The starting design is a 69-residue minibinder that rests two helices against its target, a TNase-like domain-containing protein from the Patescibacteria group.

Target sequence: MTKSKYSQLPKLPKNFLTAGLTLFTLIIGFFGGSFYNQQKQSSLTTSGTVTRIIDADNIELDNKQSVRLYAVSCQEKGEKLSQETIDYLTQIALTQKVTLDYQPIYTKDSYGRTLAYVFINGQHLNEQLIRQGFCEVAIYKKRAKLKYQDQLLEAQDQAKSDKLGKWK

Starting design: DLNEEFDVIVDGETIVVTRRELEEASTENLYALLYKLDDYLNKPGEKDKGVVKLFAVVESILLRRYAEQ

Predicted complex (target, then binder):
């Protein structure tokens, strides 16, 4: 009667021990459904026209897609810079054609909204918000380096030096 | 090394995987794992270095797959 000993040692098919089975069990319980849109990399929008400013870091394009500006931190709790940022975006971006560029793999948030670097006539909108002192660079220390990290950090240093926006 | 093992606790949940299992996992499952680890790593407090390394491995696999598109 050695069933407990053999039940711990039986030769299992190799496919029972695949990473997919282990990860699938742990992940499905906590993340089901909401992350599937992250896998549609081939359908990424490359351009559009801005039809609405949703908030300080979020715009809407003519295809009804919302686009969150990647690598910026603009949401200030109770600060009036949020409205100044919206006003600035309205002035320079509303009705304008934009092109989108992406940070590899970080192209959607957990709600499936597009994350992008946004360009208007060759100007980097994400950088401009930082350069005006409306937003800070969002550095994710554990993630791969941002595509435009050096330019964004330089824009922030310039905003601090010029005492613009939140750096007043 | 495909035999490298990660044995970590993330928000009280145990995760045990090998590098081989991560390399063979679906992109969908790797994204789910990436965001679970990212959410944990952004919380205040000291974090297990094993979780930091696991995140880096998952991210590197996803970056490689992204580049192959």

Binder helix 2 runs from the target's hydrophobic helical residues to its loops, where binder Asp38 forms a salt bridge with target Arg143. Helix 3 covers target Pro104 to Tyr106 and Lys142 to Ala144. All structures and outcomes here come from computational prediction, with no binding measured.

## Mutant 1

p.Tyr35Phe is predicted to be tolerated, with no real change. Without its hydroxyl, this helix 2 ring moves from the target's Phe35 to its Tyr106, and binder Tyr31 loses target Gln39. Trading one aromatic partner for another seems to gain little, and the starting sequence remains the working design.

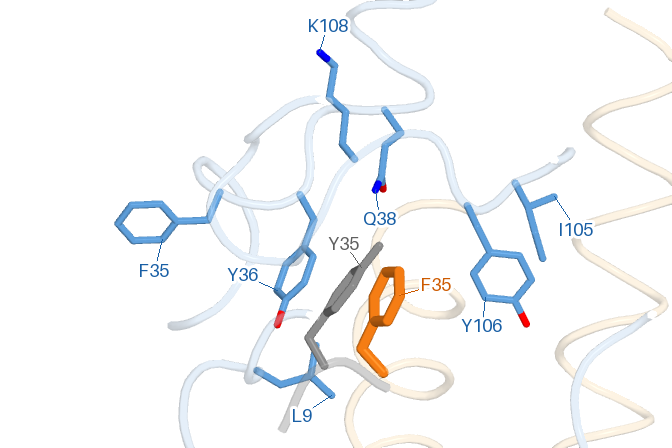
p.Tyr35Phe near target Phe35 and Tyr106, with the old side chain gray, the new one orange and target residues blue. In every panel, a dashed line is a polar contact in that particular model; the text goes by what most predictions agree on, which may be fewer bonds.

## Mutant 2

p.Asn29Asp + p.Ala32Pro is expected to help. Neither new helix 2 residue holds a steady contact, whereas Asn29 grazed target Phe24 and Ala32 lay against target Ile27 and Phe31. The binder shifts: its Tyr31 leaves target Gln39, its Tyr35 reaches target Tyr106, and its Asn42 hydrogen-bonds to the backbone of target Lys141. The benefit may come from this repositioning, though neither mutation can be credited alone. This becomes the working design.

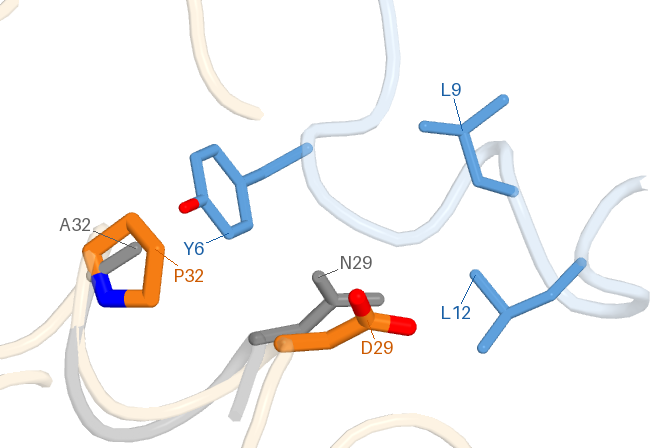
p.Asn29Asp + p.Ala32Pro, with target Tyr6, Leu9 and Leu12.

## Mutant 3

p.Asp29Glu + p.Phe55Met is predicted to be severely damaging. Glu29 reaches target Phe24, but in helix 3, Met55 only brushes target Tyr106 and Lys142, where Phe55 lay against Lys142 and Arg143. Both contacts gained in mutant 2 disappear. A flat ring may support those long basic side chains better than flexible methionine does.

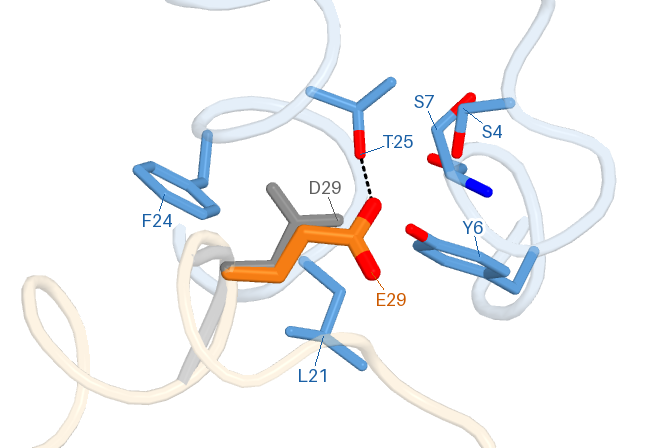
p.Asp29Glu, with target Leu21, Phe24 and Thr25.

## Mutant 4

p.Leu63Met + p.Tyr66Arg is expected to hurt badly. Both original helix 3 residues covered target Pro104 and Ile105, and the mutant cannot be placed reliably on the target. Flexible side chains, one of them charged, plausibly make a poor cover for this nonpolar patch.

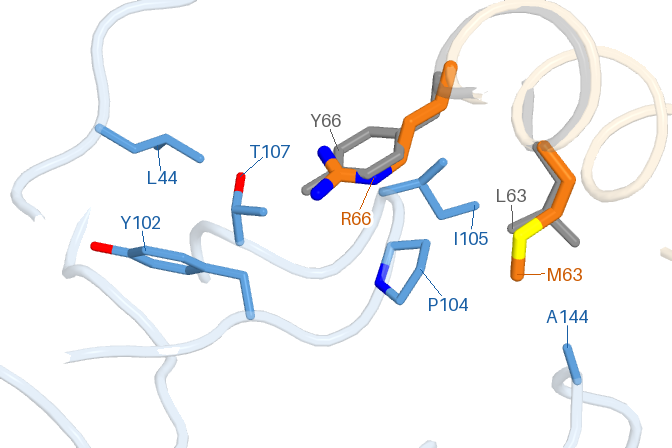
p.Leu63Met + p.Tyr66Arg laid onto the earlier pose, with target Pro104 and Ile105.

## Mutant 5

p.Glu21Asp + p.Asp29Met is predicted to be damaging. Binder position 21, in helix 1, has no stable contact before or after. Met29 finds target Phe24 and Ile28, but the binder moves and its Asn42 loses the bond to target Lys141. The added hydrophobic contact apparently fails to compensate.

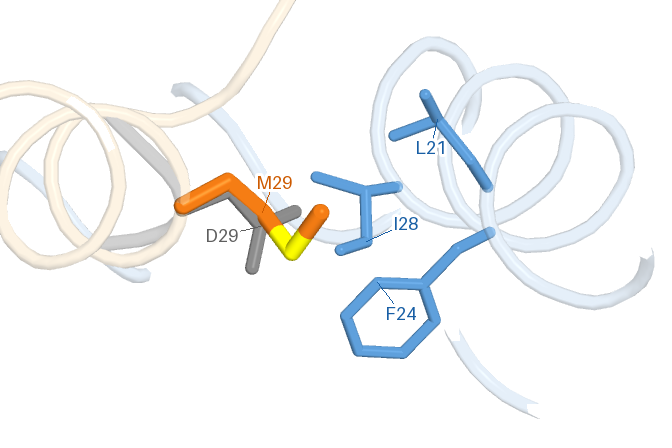
p.Asp29Met, with target Leu21, Phe24 and Ile28.

## Mutant 6

A large setback is predicted for p.Val8Trp + p.Pro32Leu, which is expected to hurt. Binder position 8, in strand 1, stays off the interface, while Leu32 settles against target Ile28 and Tyr36. Three loop contacts go: binder Tyr31's hydrogen bond to the target Ile105 backbone, Tyr35's packing on target Tyr106, and Asn42's bond to target Lys141. Leucine may draw the binder away from the loops, although tryptophan could also disturb its fold.

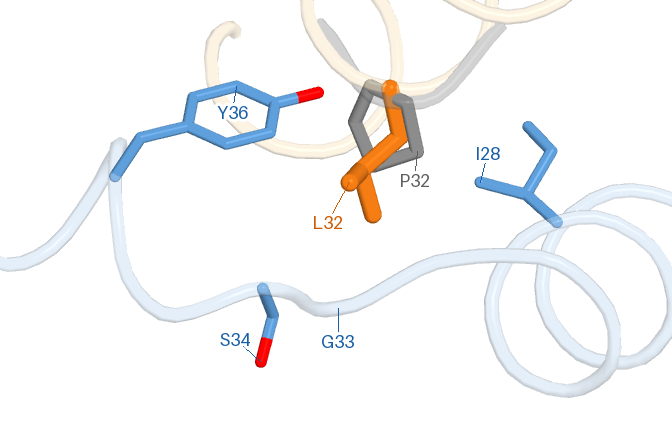
p.Pro32Leu, with target Ile28 and Tyr36.

## Mutant 7

p.Glu21Tyr + p.Glu59Leu is predicted to be highly damaging, and no dependable pose emerges. Binder Glu21 made no steady contact, but Glu59 in helix 3 hydrogen-bonded to target Tyr106 and the Ala144 backbone while nestling against both and Arg143. Leucine's side chain cannot form those bonds, making it the likelier cause.

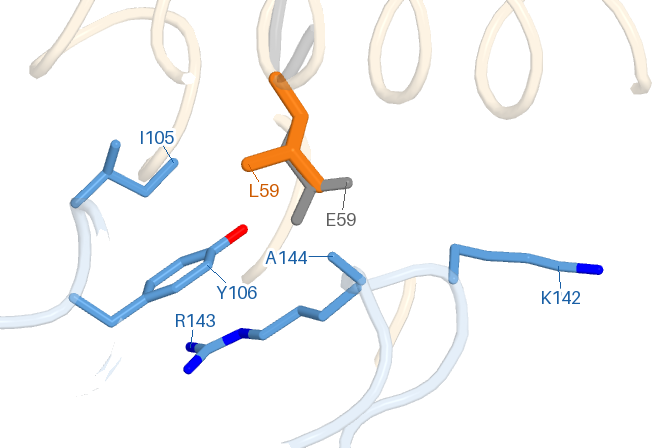
p.Glu59Leu laid onto the earlier pose, with target Tyr106, Arg143 and Ala144.

## Mutant 8

On its own, p.Leu63Val is expected to hurt greatly. Leucine spanned target Pro104 and Ile105, whereas valine reaches only Ile105, and the shifted binder loses its Asn42 hydrogen bond. Hydrophobicity alone seems insufficient here: valine is shorter and also less suited to a helix.

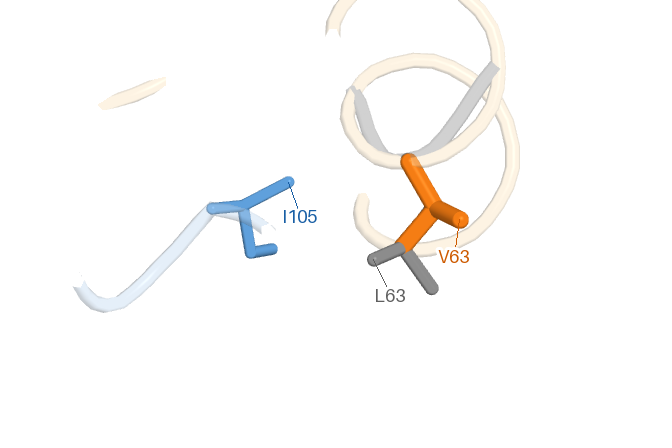
p.Leu63Val, with target Ile105.

## Mutant 9

p.Asn42Asp is predicted to be damaging. This helix 2 residue gives up its hydrogen bond to the target Lys141 backbone and keeps no steady contact. Asparagine's amide can donate a hydrogen bond and aspartate's carboxylate cannot, which suggests that the site wants a donor.

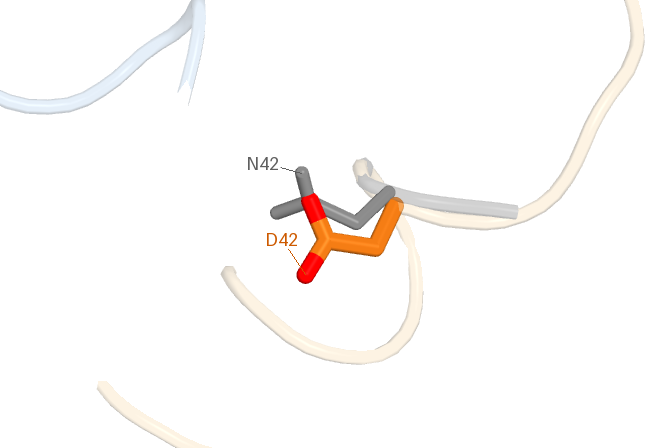
p.Asn42Asp, with no target residue close enough to be drawn.

## Mutant 10

p.Thr14Pro + p.Val52Asp is predicted to be tolerated, making essentially no difference. Binder position 14, in strand 2, remains off the interface. In helix 3, Asp52 replaces valine's packing on target Lys142 with a salt bridge, perhaps offsetting another loss of the binder's Asn42 bond. The working design is still mutant 2.

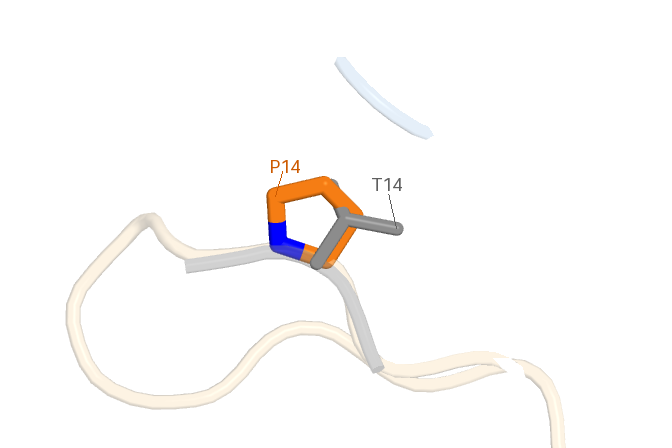
p.Thr14Pro, with no target residue near enough to show.

## Mutant 11

p.Asp7Thr + p.Pro32Lys is expected to hurt. Binder position 7, in strand 1, has no lasting contact either way, and Lys32 merely skims target Phe31, Gly32 and Gly33, which offer no countercharge. As the pose changes, binder Tyr35, Leu41 and Asn42 lose their contacts with target Tyr106, Lys142 and Lys141, respectively.

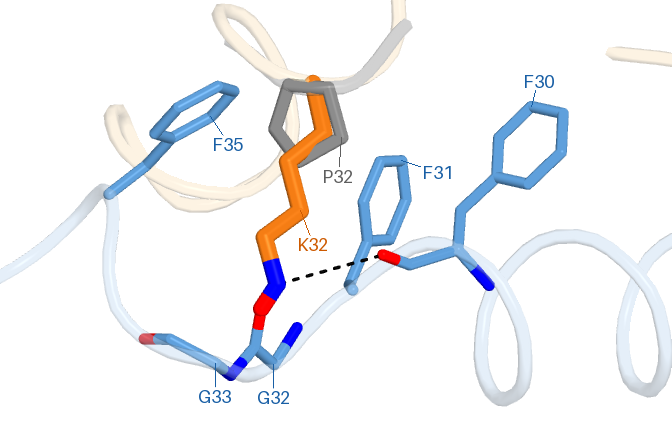
p.Pro32Lys, with target Phe31, Gly32 and Gly33.

## Mutant 12

p.Pro32Arg is predicted to be damaging. Arginine lies against target Ile27 and Phe35, yet binder Tyr35 and Asn42 again lose their loop contacts. Leucine, lysine and arginine now share this pattern, and arginine produces it unaided. Proline, which can bend a helix, may favor a pose that engages the loops.

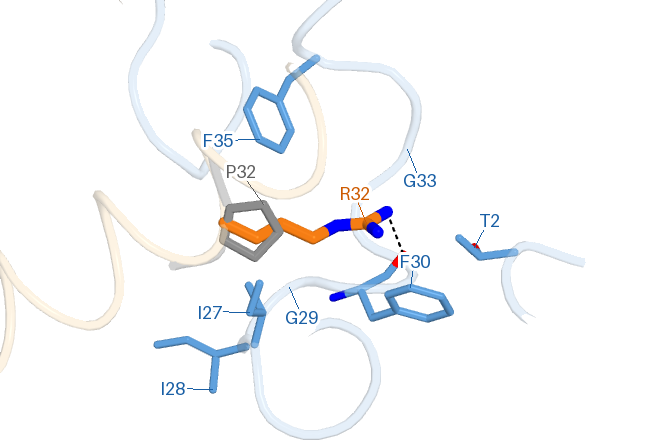
p.Pro32Arg, with target Ile27 and Phe35.

## Mutant 13

p.Tyr35Phe + p.Leu41Ile is predicted to be advantageous. Binder Phe35 stays on target Tyr106 but gives up tyrosine's hydrogen bond to the target Lys108 backbone. Further along helix 2, Ile41 keeps leucine's contact with target Lys142 and adds Lys141, to which the backbones of binder Ile41 and Lys43 now hydrogen-bond. That closer fit may explain the gain, but p.Tyr35Phe was neutral only in a different background, so credit stays with the pair. This is the new working design.

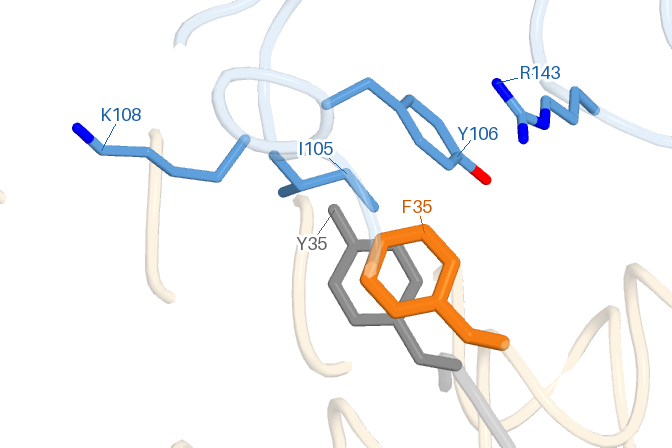
p.Tyr35Phe, with target Ile105, Tyr106, Lys108 and Arg143.

## Mutant 14

p.Ile41Phe is expected to hurt. The ring retains only target Lys142, and the hydrogen bonds from binder positions 41, 42 and 43 to target Lys141 all vanish. Phenylalanine is probably too bulky to let this stretch approach the loop.

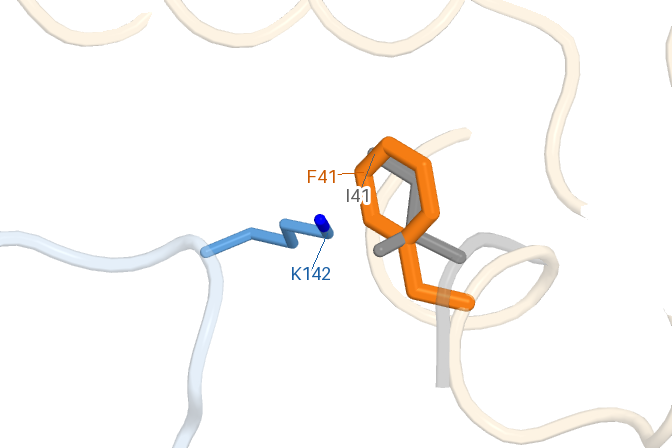
p.Ile41Phe, with target Lys142.

## Mutant 15

p.Asp38Glu + p.Tyr66His is predicted to be damaging. Glu38 preserves the salt bridge to target Arg143 and adds packing, and His66 still covers target Pro104 and Ile105. However, binder Val17 and Asp29 move onto target Phe24 and Ile28, while binder Ile41's packing and the Asn42 and Lys43 bonds to target Lys141 are lost. Even conservative replacements can apparently tilt the binder off this loop.

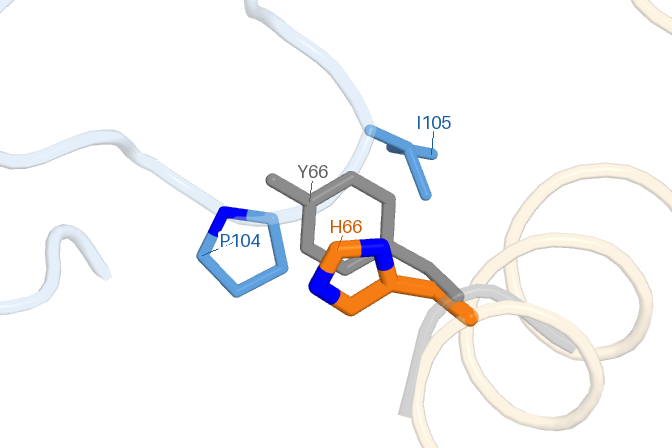
p.Tyr66His, with target Pro104 and Ile105.

## Mutant 16

p.Asn42Gln is expected to help. Like asparagine, glutamine sits against target Tyr140 and Lys141 and hydrogen-bonds to the Lys141 backbone, but its own backbone now bonds to Lys141 too. The extra methylene may give the amide room to reach while the main chain settles. The mutation is kept.

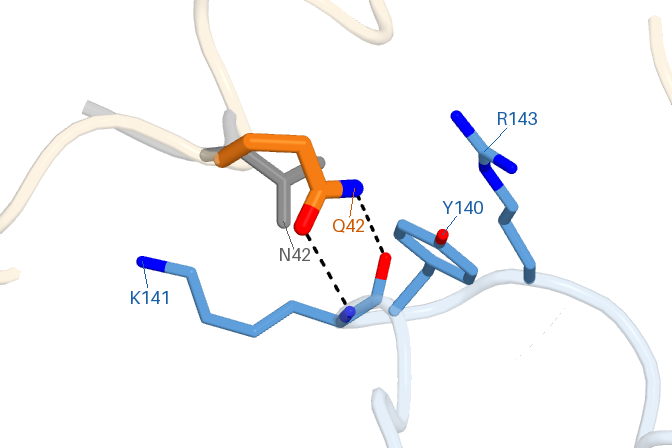
p.Asn42Gln, with target Tyr140, Lys141 and Arg143.

## What the predictions favor

Mutant 16 is the best design overall, with a confidently modelled interface and a large predicted improvement over the start. It carries p.Asn29Asp + p.Ala32Pro + p.Tyr35Phe + p.Leu41Ile + p.Asn42Gln.

Final design: DLNEEFDVIVDGETIVVTRRELEEASTEDLYPLLFKLDDYIQKPGEKDKGVVKLFAVVESILLRRYAEQ

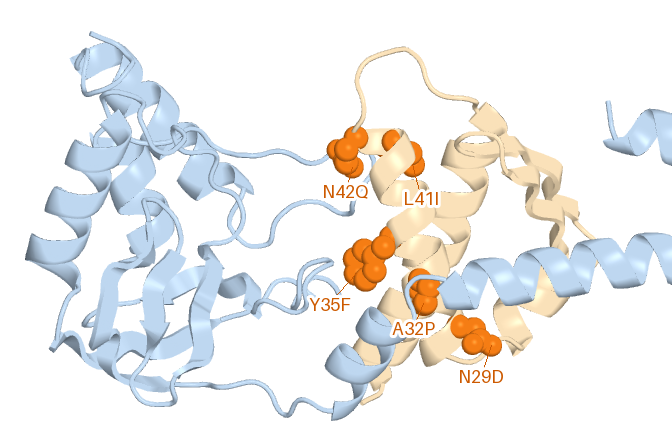
The final complex, with the target pale blue, the binder pale orange and side chains that differ from the start as orange spheres.

The predictions favor a close grip on two target loops. At target Tyr140 to Ala144, they favor a branched aliphatic residue at binder position 41 and an amide at 42, best as isoleucine and glutamine, with backbone hydrogen bonds to target Lys141. Binder Asp38, Phe55 and Glu59 supply a salt bridge, a flat surface and hydrogen-bond acceptors, though each was changed only alongside another mutation. Position 52 appears to accept valine or aspartate.

At target Pro104 to Tyr106, the preferred cover is nonpolar or aromatic: binder Leu63 and Tyr66 over Pro104 and Ile105, and a ring at position 35 against Tyr106. Proline is favored at binder position 32 despite making no steady contact.

The predictions argue against shortening binder position 63, placing a bulky ring at 41 or a carboxylate at 42, and probably removing the polar group at 59. They also discourage longer side chains at binder positions 29 and 32, whose new contacts with the target's hydrophobic stretch repeatedly coincide with a poorer hold on the loops.